A binder at this site has to cover exposed methionines and leucines on a helix while also accommodating the charged side chains and backbone groups around them. Burying a greasy surface is favorable, but burying a polar group without giving it a partner is costly, and here the two lie side by side. The target is an HPr domain-containing protein from Candidatus Pacearchaeota, and the binder is a nanobody. All structures and binding effects described here are computed, and none comes from an experiment.

Target sequence: MLMTILSDRIEVDSRDFYEEDILIRDFLGIHQRPSRAIAILAGKYEGDVRISYGSCEADAKSEMEVMLLSVIGGETVRLKVSKKYENYFSVANNIISLMSSELMTPISTILVSTN

Starting nanobody: QVQLQESGGGLVQAGGSLTLSCAVSGLTVSDYSSGWFRQAPGKEREFVAAINGGTGSTYYTDSVKGRFTISRDNAKNTVFLQMNSLKPEDTAVYYCAALRLRPPGSSSSPGFPSYWGQGTQVTVSS

Predicted structure:
């Protein structure tokens, strides 16, 4: 249940997760290189990090699970970061910054990399 | 009790076609997203294609766009990869994978496990 009881003066966080909707502005979507970059950032956090899309939810620390979400550009996803550790907000902001970018991972070589 | 069984691999000449199948048991067709990964000898497993179980969106790696098509047959609970215009660089073991959907409002648990098939060899001769 996501219903939060809030007082007007105190933001009592009764939820297990910090949640944010993210518009994927990169027209290529969350392809393999962004999925790996997300997994590296999420892997720096000890707590759970999840991405929801289309009733699917991926462990953001898993490049392969993020790829299975099949997110194309222009879609909105939900990032969920467990509040278990104090640095959850900093980690969330780093991931949001990446995922909101119009170019999530710049292509830096003419060599064909396996995405 | 979830099982993914790939089939349809084999040897084919460049320019040819193959259809891979992934029969899914233990999951209802509306309860998972699925996709295909491949691994060539000495290389990391790489993404090929996926279809989202909720939205039906499909996604392909650049090297297969226009040549490969992922689809599913809801009645057979089976995921397909139609591979056309095959090239020697498509040679790999192809793995089916599935990610179970989460119920809405599920907020406190670790994720459900992902599932993998055993792989099927595709060999494209030049």
């Amino acid at each position: 249940m996501l219903m939060t009881i809030l007082s007007d003066r105190i933001e009592v966080d009764s939820r297990d997760f910090y949640e944010e909707d993210i518009l994927i502005r990169d027209f290529l979507g969350i392809h393999q290189r962004p999925s790996r970059a997300i997994a590296i950032l999420a892997g720096k956090y000890e707590g759970d990090v999840r991405i929801s899309y289309g009733s699917c939810e991926a462990d953001a620390k898993s490049e392969m699970e993020v790829m299975l979400l099949s997110v194309i550009g222009g879609e909105t996803v939900r990032l969920k970061v467990s509040k278990k550790y104090e640095n959850y907000f900093s980690v969330a902001n780093n991931i949001i910054s990446l995922m909101s970018s119009e170019l999530m991972t710049p292509i830096s070589t003419i060599l064909v990399s396996t995405n | 009790q979830v099982q993914l069984q790939e089939s349809g691999g084999g040897l084919v000449q460049a320019g040819g076609s193959l259809t891979l199948s992934c029969a899914v048991s233990g999951l209802t067709v509306s309860d998972y997203s699925s996709g295909w990964f491949r691994q060539a000898p000495g290389k990391e497993r790489e993404f090929v294609a996926a279809i989202n179980g909720g939205t039906g969106s499909t996604y392909y790696t650049d090297s297969v766009k226009g040549r490969f098509t992922i689809s599913r047959d809801n009645a057979k609970n089976t995921v397909f990869l139609q591979m056309n215009s095959l090239k020697p660089e498509d040679t790999a073991v192809y793995y089916c994978a599935a990610l179970r959907l989460r119920p809405p409002g599920s907020s406190s648990s670790p994720g459900f496990p992902s599932y993998w098939g055993q792989g099927t060899q595709v060999t494209v001769s030049s």

Residues are numbered sequentially along each chain, without an antibody numbering scheme. At the outset, the nanobody's framework residues Phe37, Arg45, Phe47 and Trp116 cover the target's helix around Met64, Met67 and Leu68. CDR2 lies by target Tyr53, and CDR3 reaches the strand carrying Cys56 and Glu57. Each variant is made from the working design, initially this starting nanobody, and compared with it. Mutations always refer to the binder.

## Variant 1: position 114

The mutation p.Ser114Ile alters a CDR3 serine that rests against Glu65 on the target's helix. The variant ranks lower, so serine stays.

The complex can no longer be modelled with confidence, which leaves the new contacts unknown. A plausible reason is that isoleucine sets a bulkier, branched hydrocarbon beside a carboxylate that needs water or a polar partner.

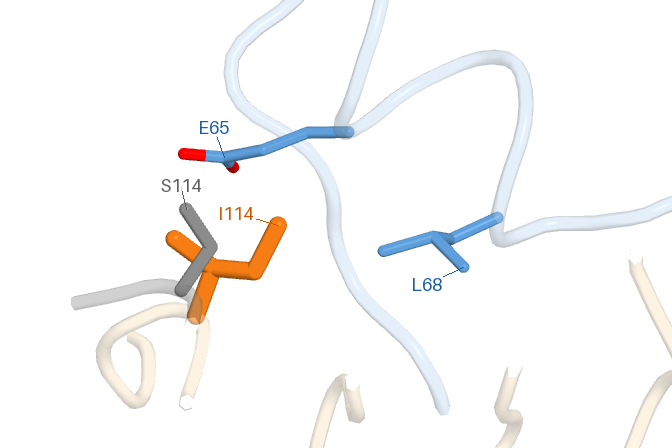
The site of p.Ser114Ile near target Glu65 and Leu68, with the old side chain in gray, the new one in orange and target residues in blue. Dashes in these pictures mark polar contacts in a single prediction; the text counts only contacts that most of the models share.

## Variant 2: positions 99 and 105

Both mutations in p.Leu99Pro + p.Gly105Tyr fall in CDR3. Leu99 lies against target Ala58, Glu65 and Leu68, while Gly105 has no consistent partner. The pair is predicted to impair binding severely and is discarded.

No reliable binding geometry emerges. Proline restricts the backbone and removes an amide hydrogen, and replacing glycine takes away flexibility, so either mutation could distort the loop.

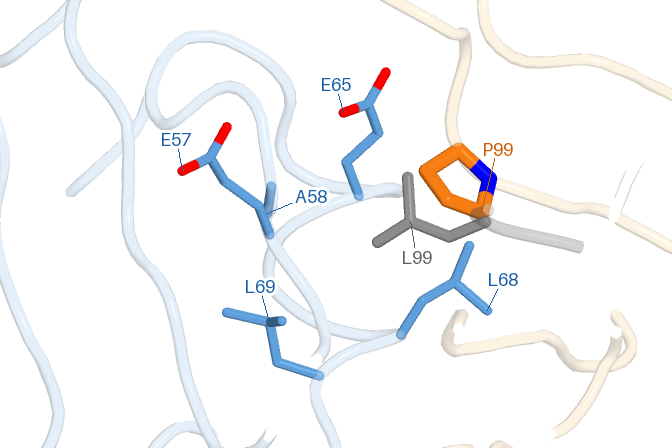
The p.Leu99Pro site with target Glu57, Ala58, Glu65, Leu68 and Leu69.

## Variant 3: position 34

In CDR1, p.Ser34Thr adds a methyl group to a residue that only grazes target Leu68. This is expected to hurt binding, and the working design is unchanged.

The variant's placement on the target is uncertain. So faint an original contact does not explain the result, though a branched side chain may fit poorly within the nanobody itself.

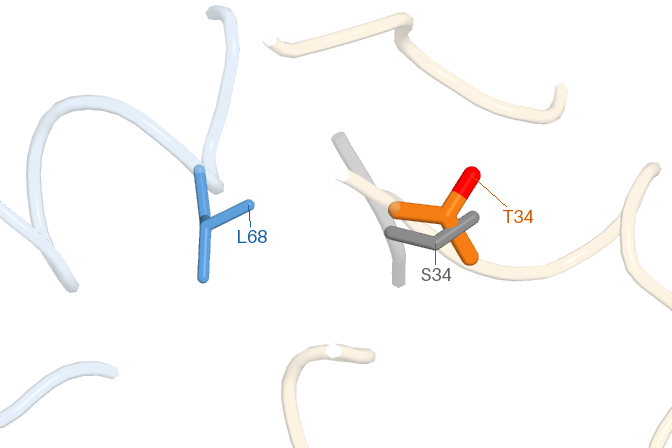
The p.Ser34Thr site beside target Leu68.

## Variant 4: position 52

The CDR2 residue replaced in p.Asn52Trp hydrogen-bonds to the backbone of target Tyr53 and Leu69 and also leans on Tyr53. The variant ranks far lower and is dropped.

It yields no dependable model of the complex. Asparagine's compact amide can both donate and accept hydrogen bonds, and a large indole probably can neither fit this space nor reproduce those bonds.

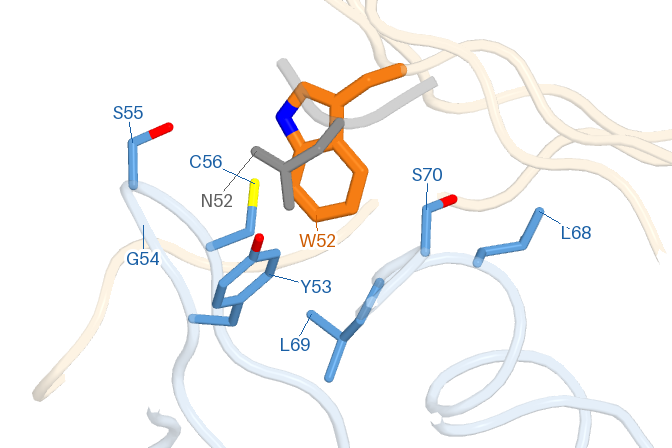
The p.Asn52Trp site among target residues including Tyr53, Cys56, Leu69 and Ser70.

## Variant 5: positions 53, 112 and 113

The combination p.Gly53Thr + p.Phe112Ser + p.Pro113Glu changes one CDR2 residue and two in CDR3, none of which touches the target consistently. It is predicted to improve binding and becomes the working design.

Ser112 now hydrogen-bonds to target Glu65, as does the unchanged Ser114. Glu113 only brushes Glu65, and Thr53 finds no regular partner. Meanwhile, binder Asn52 stops leaning on target Tyr53, and binder Arg102 loses its salt bridge to target Glu57. Hydroxyl donors suit a carboxylate and may account for the gain, but removing a proline and a phenylalanine could also let the loop settle differently. No single mutation can take the credit.

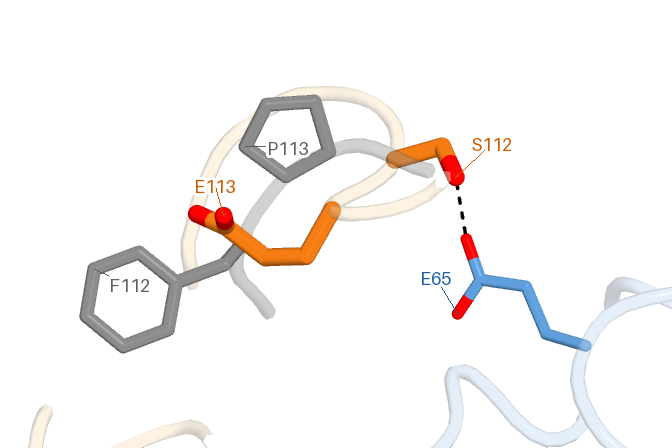
The p.Phe112Ser + p.Pro113Glu sites near target Glu65, with the old binder laid onto the new pose.

## Variant 6: positions 52, 105 and 106

Next comes p.Asn52Ser + p.Gly105His + p.Ser106Tyr. In the working design, Asn52 hydrogen-bonds to the backbone of target Leu69. In CDR3, Gly105 skims target Lys80, and Ser106 has no stable contact. The prediction is for greatly diminished binding, so none of these is kept.

The binder cannot be placed reliably. Serine may be too short to reach the backbone as asparagine does, and two new rings could disturb CDR3, but these effects cannot be separated.

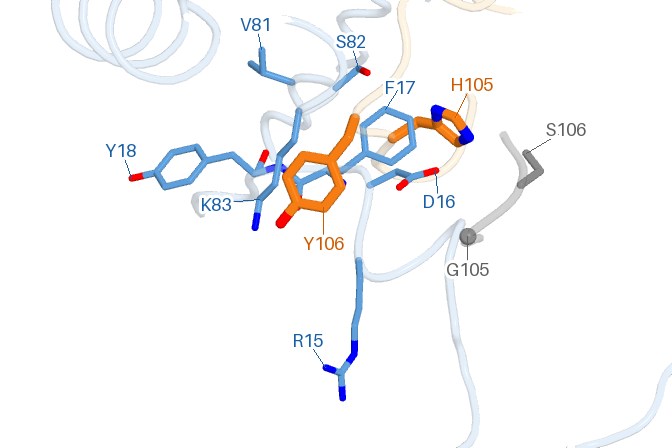
The p.Gly105His + p.Ser106Tyr sites, with the variant laid onto the earlier design's pose near target residues including Arg15, Phe17, Tyr18 and Lys83.

## Variant 7: positions 52, 58 and 98

In p.Asn52Asp + p.Thr58Ser + p.Ala98Pro, the asparagine bonded to target Leu69 changes along with CDR2 Thr58, which has no regular target partner, and CDR3 Ala98, which lightly touches Leu68. This variant ranks much lower and is set aside.

Its bound arrangement is unresolved. Aspartate has asparagine's shape, but its charged side chain cannot donate a hydrogen bond to a backbone carbonyl. Proline at the base of CDR3 is another possible cause.

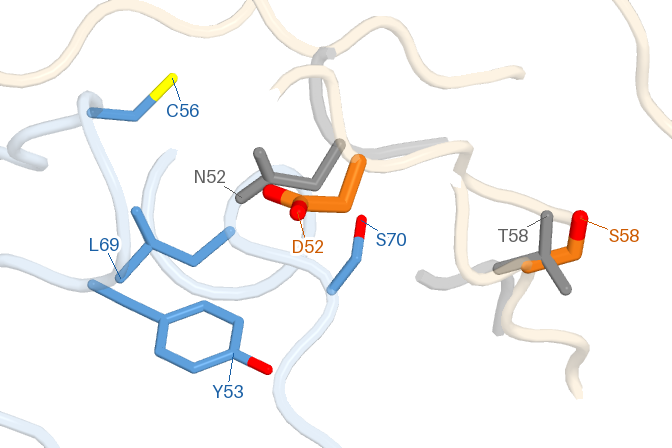
The p.Asn52Asp + p.Thr58Ser sites near target Tyr53, Cys56, Leu69 and Ser70, with the variant laid onto the earlier design's pose.

## Variant 8: positions 108 and 112

Two CDR3 serines acquire charges in p.Ser108Arg + p.Ser112Glu. Ser108 makes glancing contact with target Asp48 and Arg50, and Ser112 hydrogen-bonds to Glu65. The variant ranks about level with the working design, which is retained.

Neither new side chain engages the target consistently, and binder Phe37 loses contact with target Leu68. Both charges may simply face solvent. Since the Ser112 hydrogen bond disappears at little net cost, it is probably not essential.

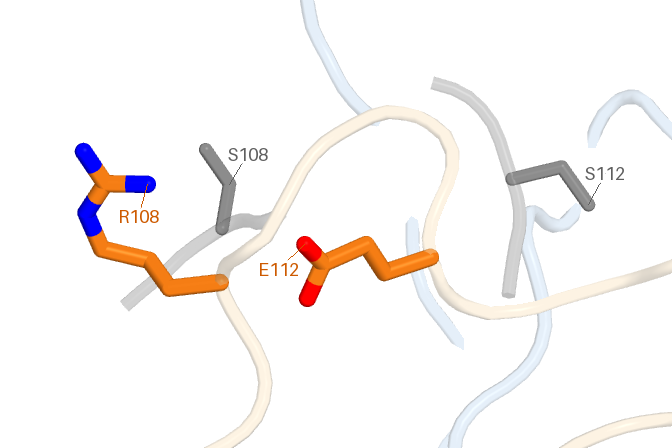
The p.Ser108Arg + p.Ser112Glu sites, with the old binder laid onto the new pose and no target residue close enough to draw.

## Variant 9: positions 50, 54 and 108

Each mutation in p.Ala50Phe + p.Gly54Val + p.Ser108Thr enlarges a side chain. In CDR2, Ala50 sits against target Leu68 and Gly54 has no lasting contact, while CDR3 Ser108 grazes Asp48 and Arg50. Together they are expected to hurt binding badly and are not adopted.

There is no trustworthy structure to inspect. Phenylalanine suits leucine chemically, but where alanine already reaches the target, a ring may have no room. Valine could also strain a turn that relies on glycine.

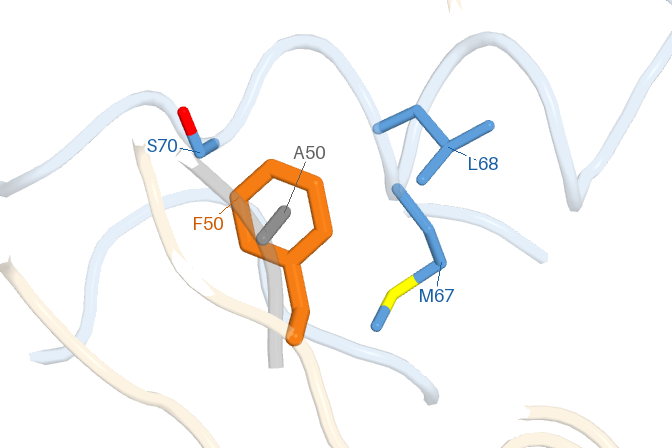
The p.Ala50Phe site facing target Met67, Leu68 and Ser70.

## Variant 10: positions 55 and 57

The pair p.Thr55Val + p.Ser57Arg lies in CDR2. Thr55 rests on target Tyr53, and Ser57 by now only brushes Tyr53 and Ser70. The variant is predicted to boost binding, and both mutations enter the working design.

Val55 keeps the contact with Tyr53. Arg57 hydrogen-bonds to Tyr53, lies along Ile72 and forms a salt bridge with Glu75. Elsewhere, binder Phe47 gains a backbone hydrogen bond to target Gln32 and binder Ser114 meets Met64, while the contacts of binder Ala50 with Leu68 and binder Leu99 with Ala58 lapse. Arginine seems well matched here, with a hydrocarbon stem for the isoleucine and a charged tip for the glutamate, although its effect is not isolated from that of valine.

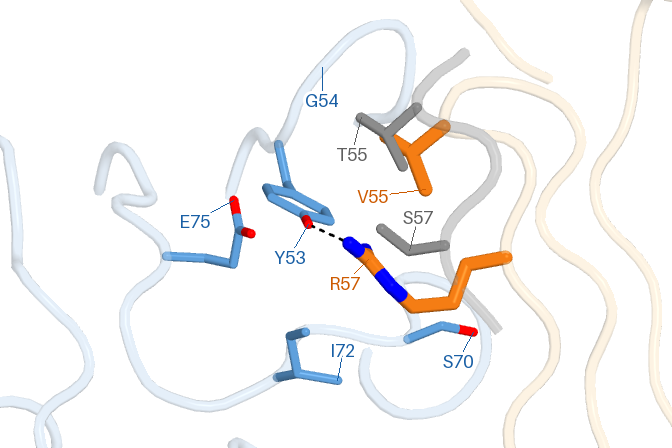
The p.Thr55Val + p.Ser57Arg sites with target Tyr53, Ser70, Ile72 and Glu75.

## Variant 11: position 99

On its own, p.Leu99Ala shortens the CDR3 side chain that lies against target Glu65 and Leu68. The variant ranks higher and takes over as the working design.

Ala99 touches Met64, Glu65 and Leu68 only lightly, and the contacts around it shift. Binder Ala50 regains Leu68, Asn52 settles against Leu69, and the backbone hydrogen bond from Arg102 moves from target Ser55 to Glu57. Binder Tyr59 stops lying against His31, and Ser114 loses its hydrogen bond to Glu65. Leucine may have been crowding the helix, so that removing bulk lets its neighbors fit better. Proline, tried here in variant 2, is also smaller than leucine, but it constrains the backbone and came with a second mutation.

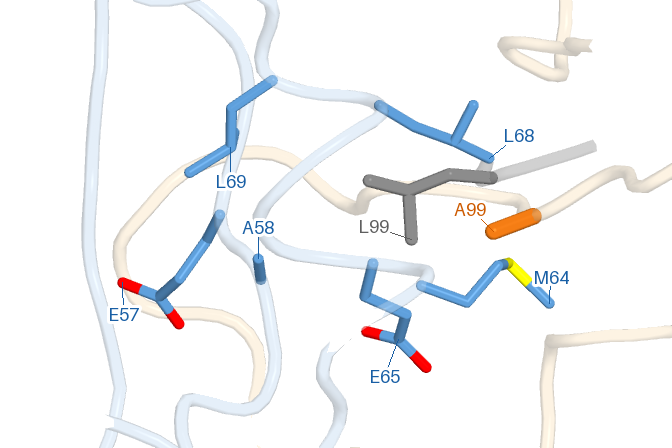
The p.Leu99Ala site with target residues including Met64, Glu65, Leu68 and Leu69.

## Variant 12: position 104

The mutation p.Pro104Val replaces a CDR3 ring that sits against target Ser52, Ser55 and Cys56. It is predicted to diminish binding, so proline remains.

Val104 contacts Ser55, Cys56 and Glu57 and makes a backbone hydrogen bond with Ser55, and binder Ser112 bonds to Glu65. However, binder Val55 leaves Tyr53, Arg57 loses its bond to the Ser70 backbone, and Gly111 loses its backbone bond to Asp59. Proline probably holds the loop in a shape that supports the wider interface, which new local bonds do not make up for.

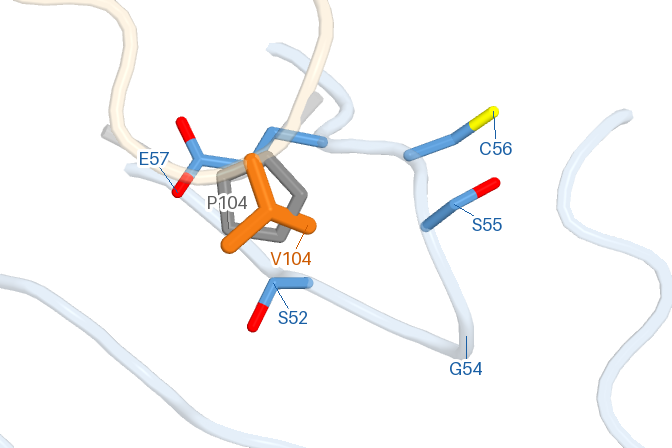
The p.Pro104Val site with target residues including Ser52, Ser55, Cys56 and Glu57.

## Variant 13: positions 34, 35 and 114

In p.Ser34Val + p.Gly35Asp + p.Ser114Gly, the two CDR1 residues skim target Leu68, and Ser114 rests against Met64 and Glu65. A large impairment of binding is predicted, and the working design stands.

The modelled complex is too uncertain to read. Aspartate may bury a charge near leucine, valine repeats the branching tried in variant 3, and glycine removes a side chain that meets the helix. Any of these could contribute.

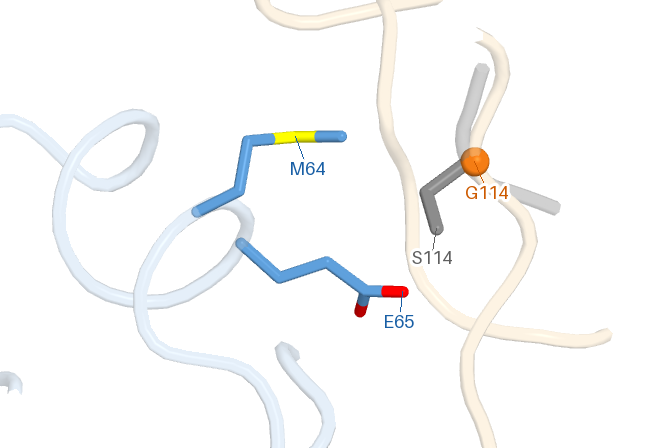
The p.Ser114Gly site near target Met64 and Glu65, with the variant laid onto the earlier design's pose.

## Variant 14: positions 52, 55 and 102

The set p.Asn52Thr + p.Val55Leu + p.Arg102Gln spans CDR2 and CDR3. Asn52 hydrogen-bonds to the backbone of target Leu68 and Leu69 and rests against Leu69. Val55 leans on Tyr53, and Arg102 pairs its backbone with that of Glu57. The variant ranks lower and is not carried forward.

Thr52 merely grazes Leu68, Leu69 and Ser70, and Leu55 has no regular contact. Binder Arg57 loses its Tyr53 hydrogen bond and its Ile72 contact, and Gly111 loses its bond to Asp59. Gln102 preserves the backbone pairing, which needs no particular side chain. The pattern suggests that CDR2 has slipped, though neither of its mutations is tested alone.

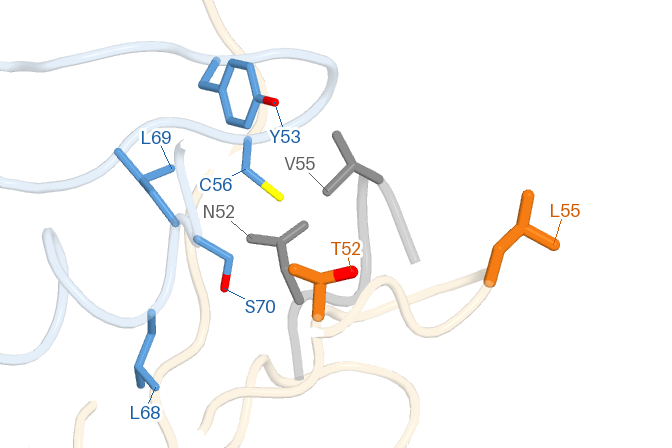
The p.Asn52Thr + p.Val55Leu sites with target Tyr53, Cys56, Leu68, Leu69 and Ser70.

## Variant 15: positions 57 and 103

With p.Arg57Phe + p.Pro103Gly, the CDR2 residue that changes hydrogen-bonds to target Tyr53 and the Ser70 backbone, lies along Ile72 and pairs with Glu75. Pro103 in CDR3 lightly touches target Ser55 and Glu57. The combination is expected to hurt binding greatly and is rejected.

Phe57 keeps the Ile72 contact but none of the polar bonds. Gly103 touches the same residues as proline did, and binder Tyr59 regains target His31. Hydrophobic contact alone appears to be a poor substitute for arginine's bonds, although a looser CDR3 may share the blame.

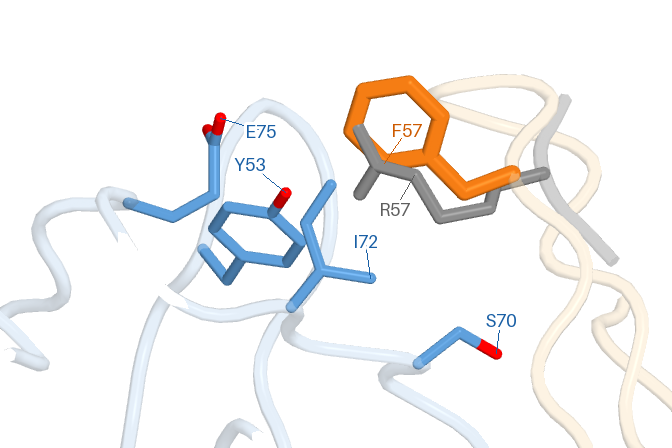
The p.Arg57Phe site with target Tyr53, Ser70, Ile72 and Glu75.

## The resulting design

The best design overall is variant 11, which carries p.Gly53Thr + p.Thr55Val + p.Ser57Arg + p.Leu99Ala + p.Phe112Ser + p.Pro113Glu. It ranks far higher than the starting nanobody, and its interface is predicted with confidence.

Final sequence: QVQLQESGGGLVQAGGSLTLSCAVSGLTVSDYSSGWFRQAPGKEREFVAAINTGVGRTYYTDSVKGRFTISRDNAKNTVFLQMNSLKPEDTAVYYCAAARLRPPGSSSSPGSESYWGQGTQVTVSS

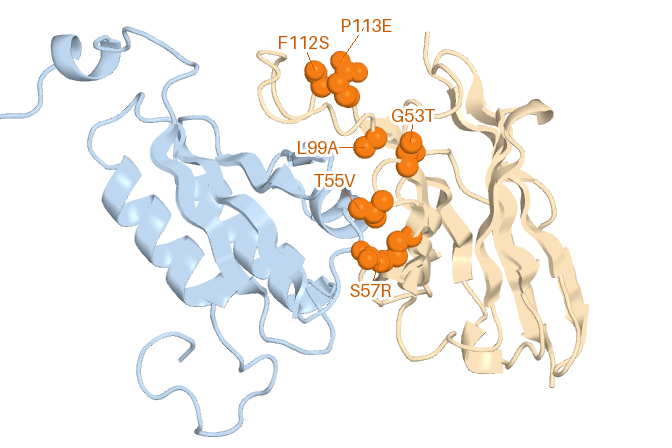
The whole final complex, with the target in pale blue, the binder in pale orange and side chains that differ from the start as orange spheres.

## What the predictions favor

On the target's helix, the predictions favor hydrophobic cover without crowding. Binder Phe37, Phe47 and Trp116 cover Met64 and Met67, while Ala50 and Leu101 meet Leu68, with Leu101 also reaching Cys56, Ala58, Glu65 and Leu69. Alanine is preferred to leucine at position 99, and serine to isoleucine at 114, beside target Glu65. Framework Glu44 adds a salt bridge to target Arg36. The framework and Leu101 are never mutated, so their roles are inferred from contacts alone.

In CDR2, the favored residues are asparagine at 52, bonding to the backbone of target Leu68 and Leu69, and arginine at 57, linking Tyr53, Ser70, Ile72 and Glu75. A compact valine at 55 rests on Tyr53, and binder Tyr59 lies over Met67, Ser70 and Ile72. Every variant that replaces Asn52 ranks lower, though only tryptophan is tested alone.

Along the target's strands, CDR3 relies largely on backbone hydrogen bonds, from Arg102 to Glu57, Ser106 and Ser108 to Arg50, and Gly111 to Asp59. Loop shape therefore seems to matter more than charge, and Pro104 is worth keeping. The predictions argue against a bulky residue at 52 or a branched one at 34. More tentatively, because these come in combinations, they disfavor a ring at 50, a charge at 35, new prolines at 98 or 99, and a purely hydrophobic side chain at 57.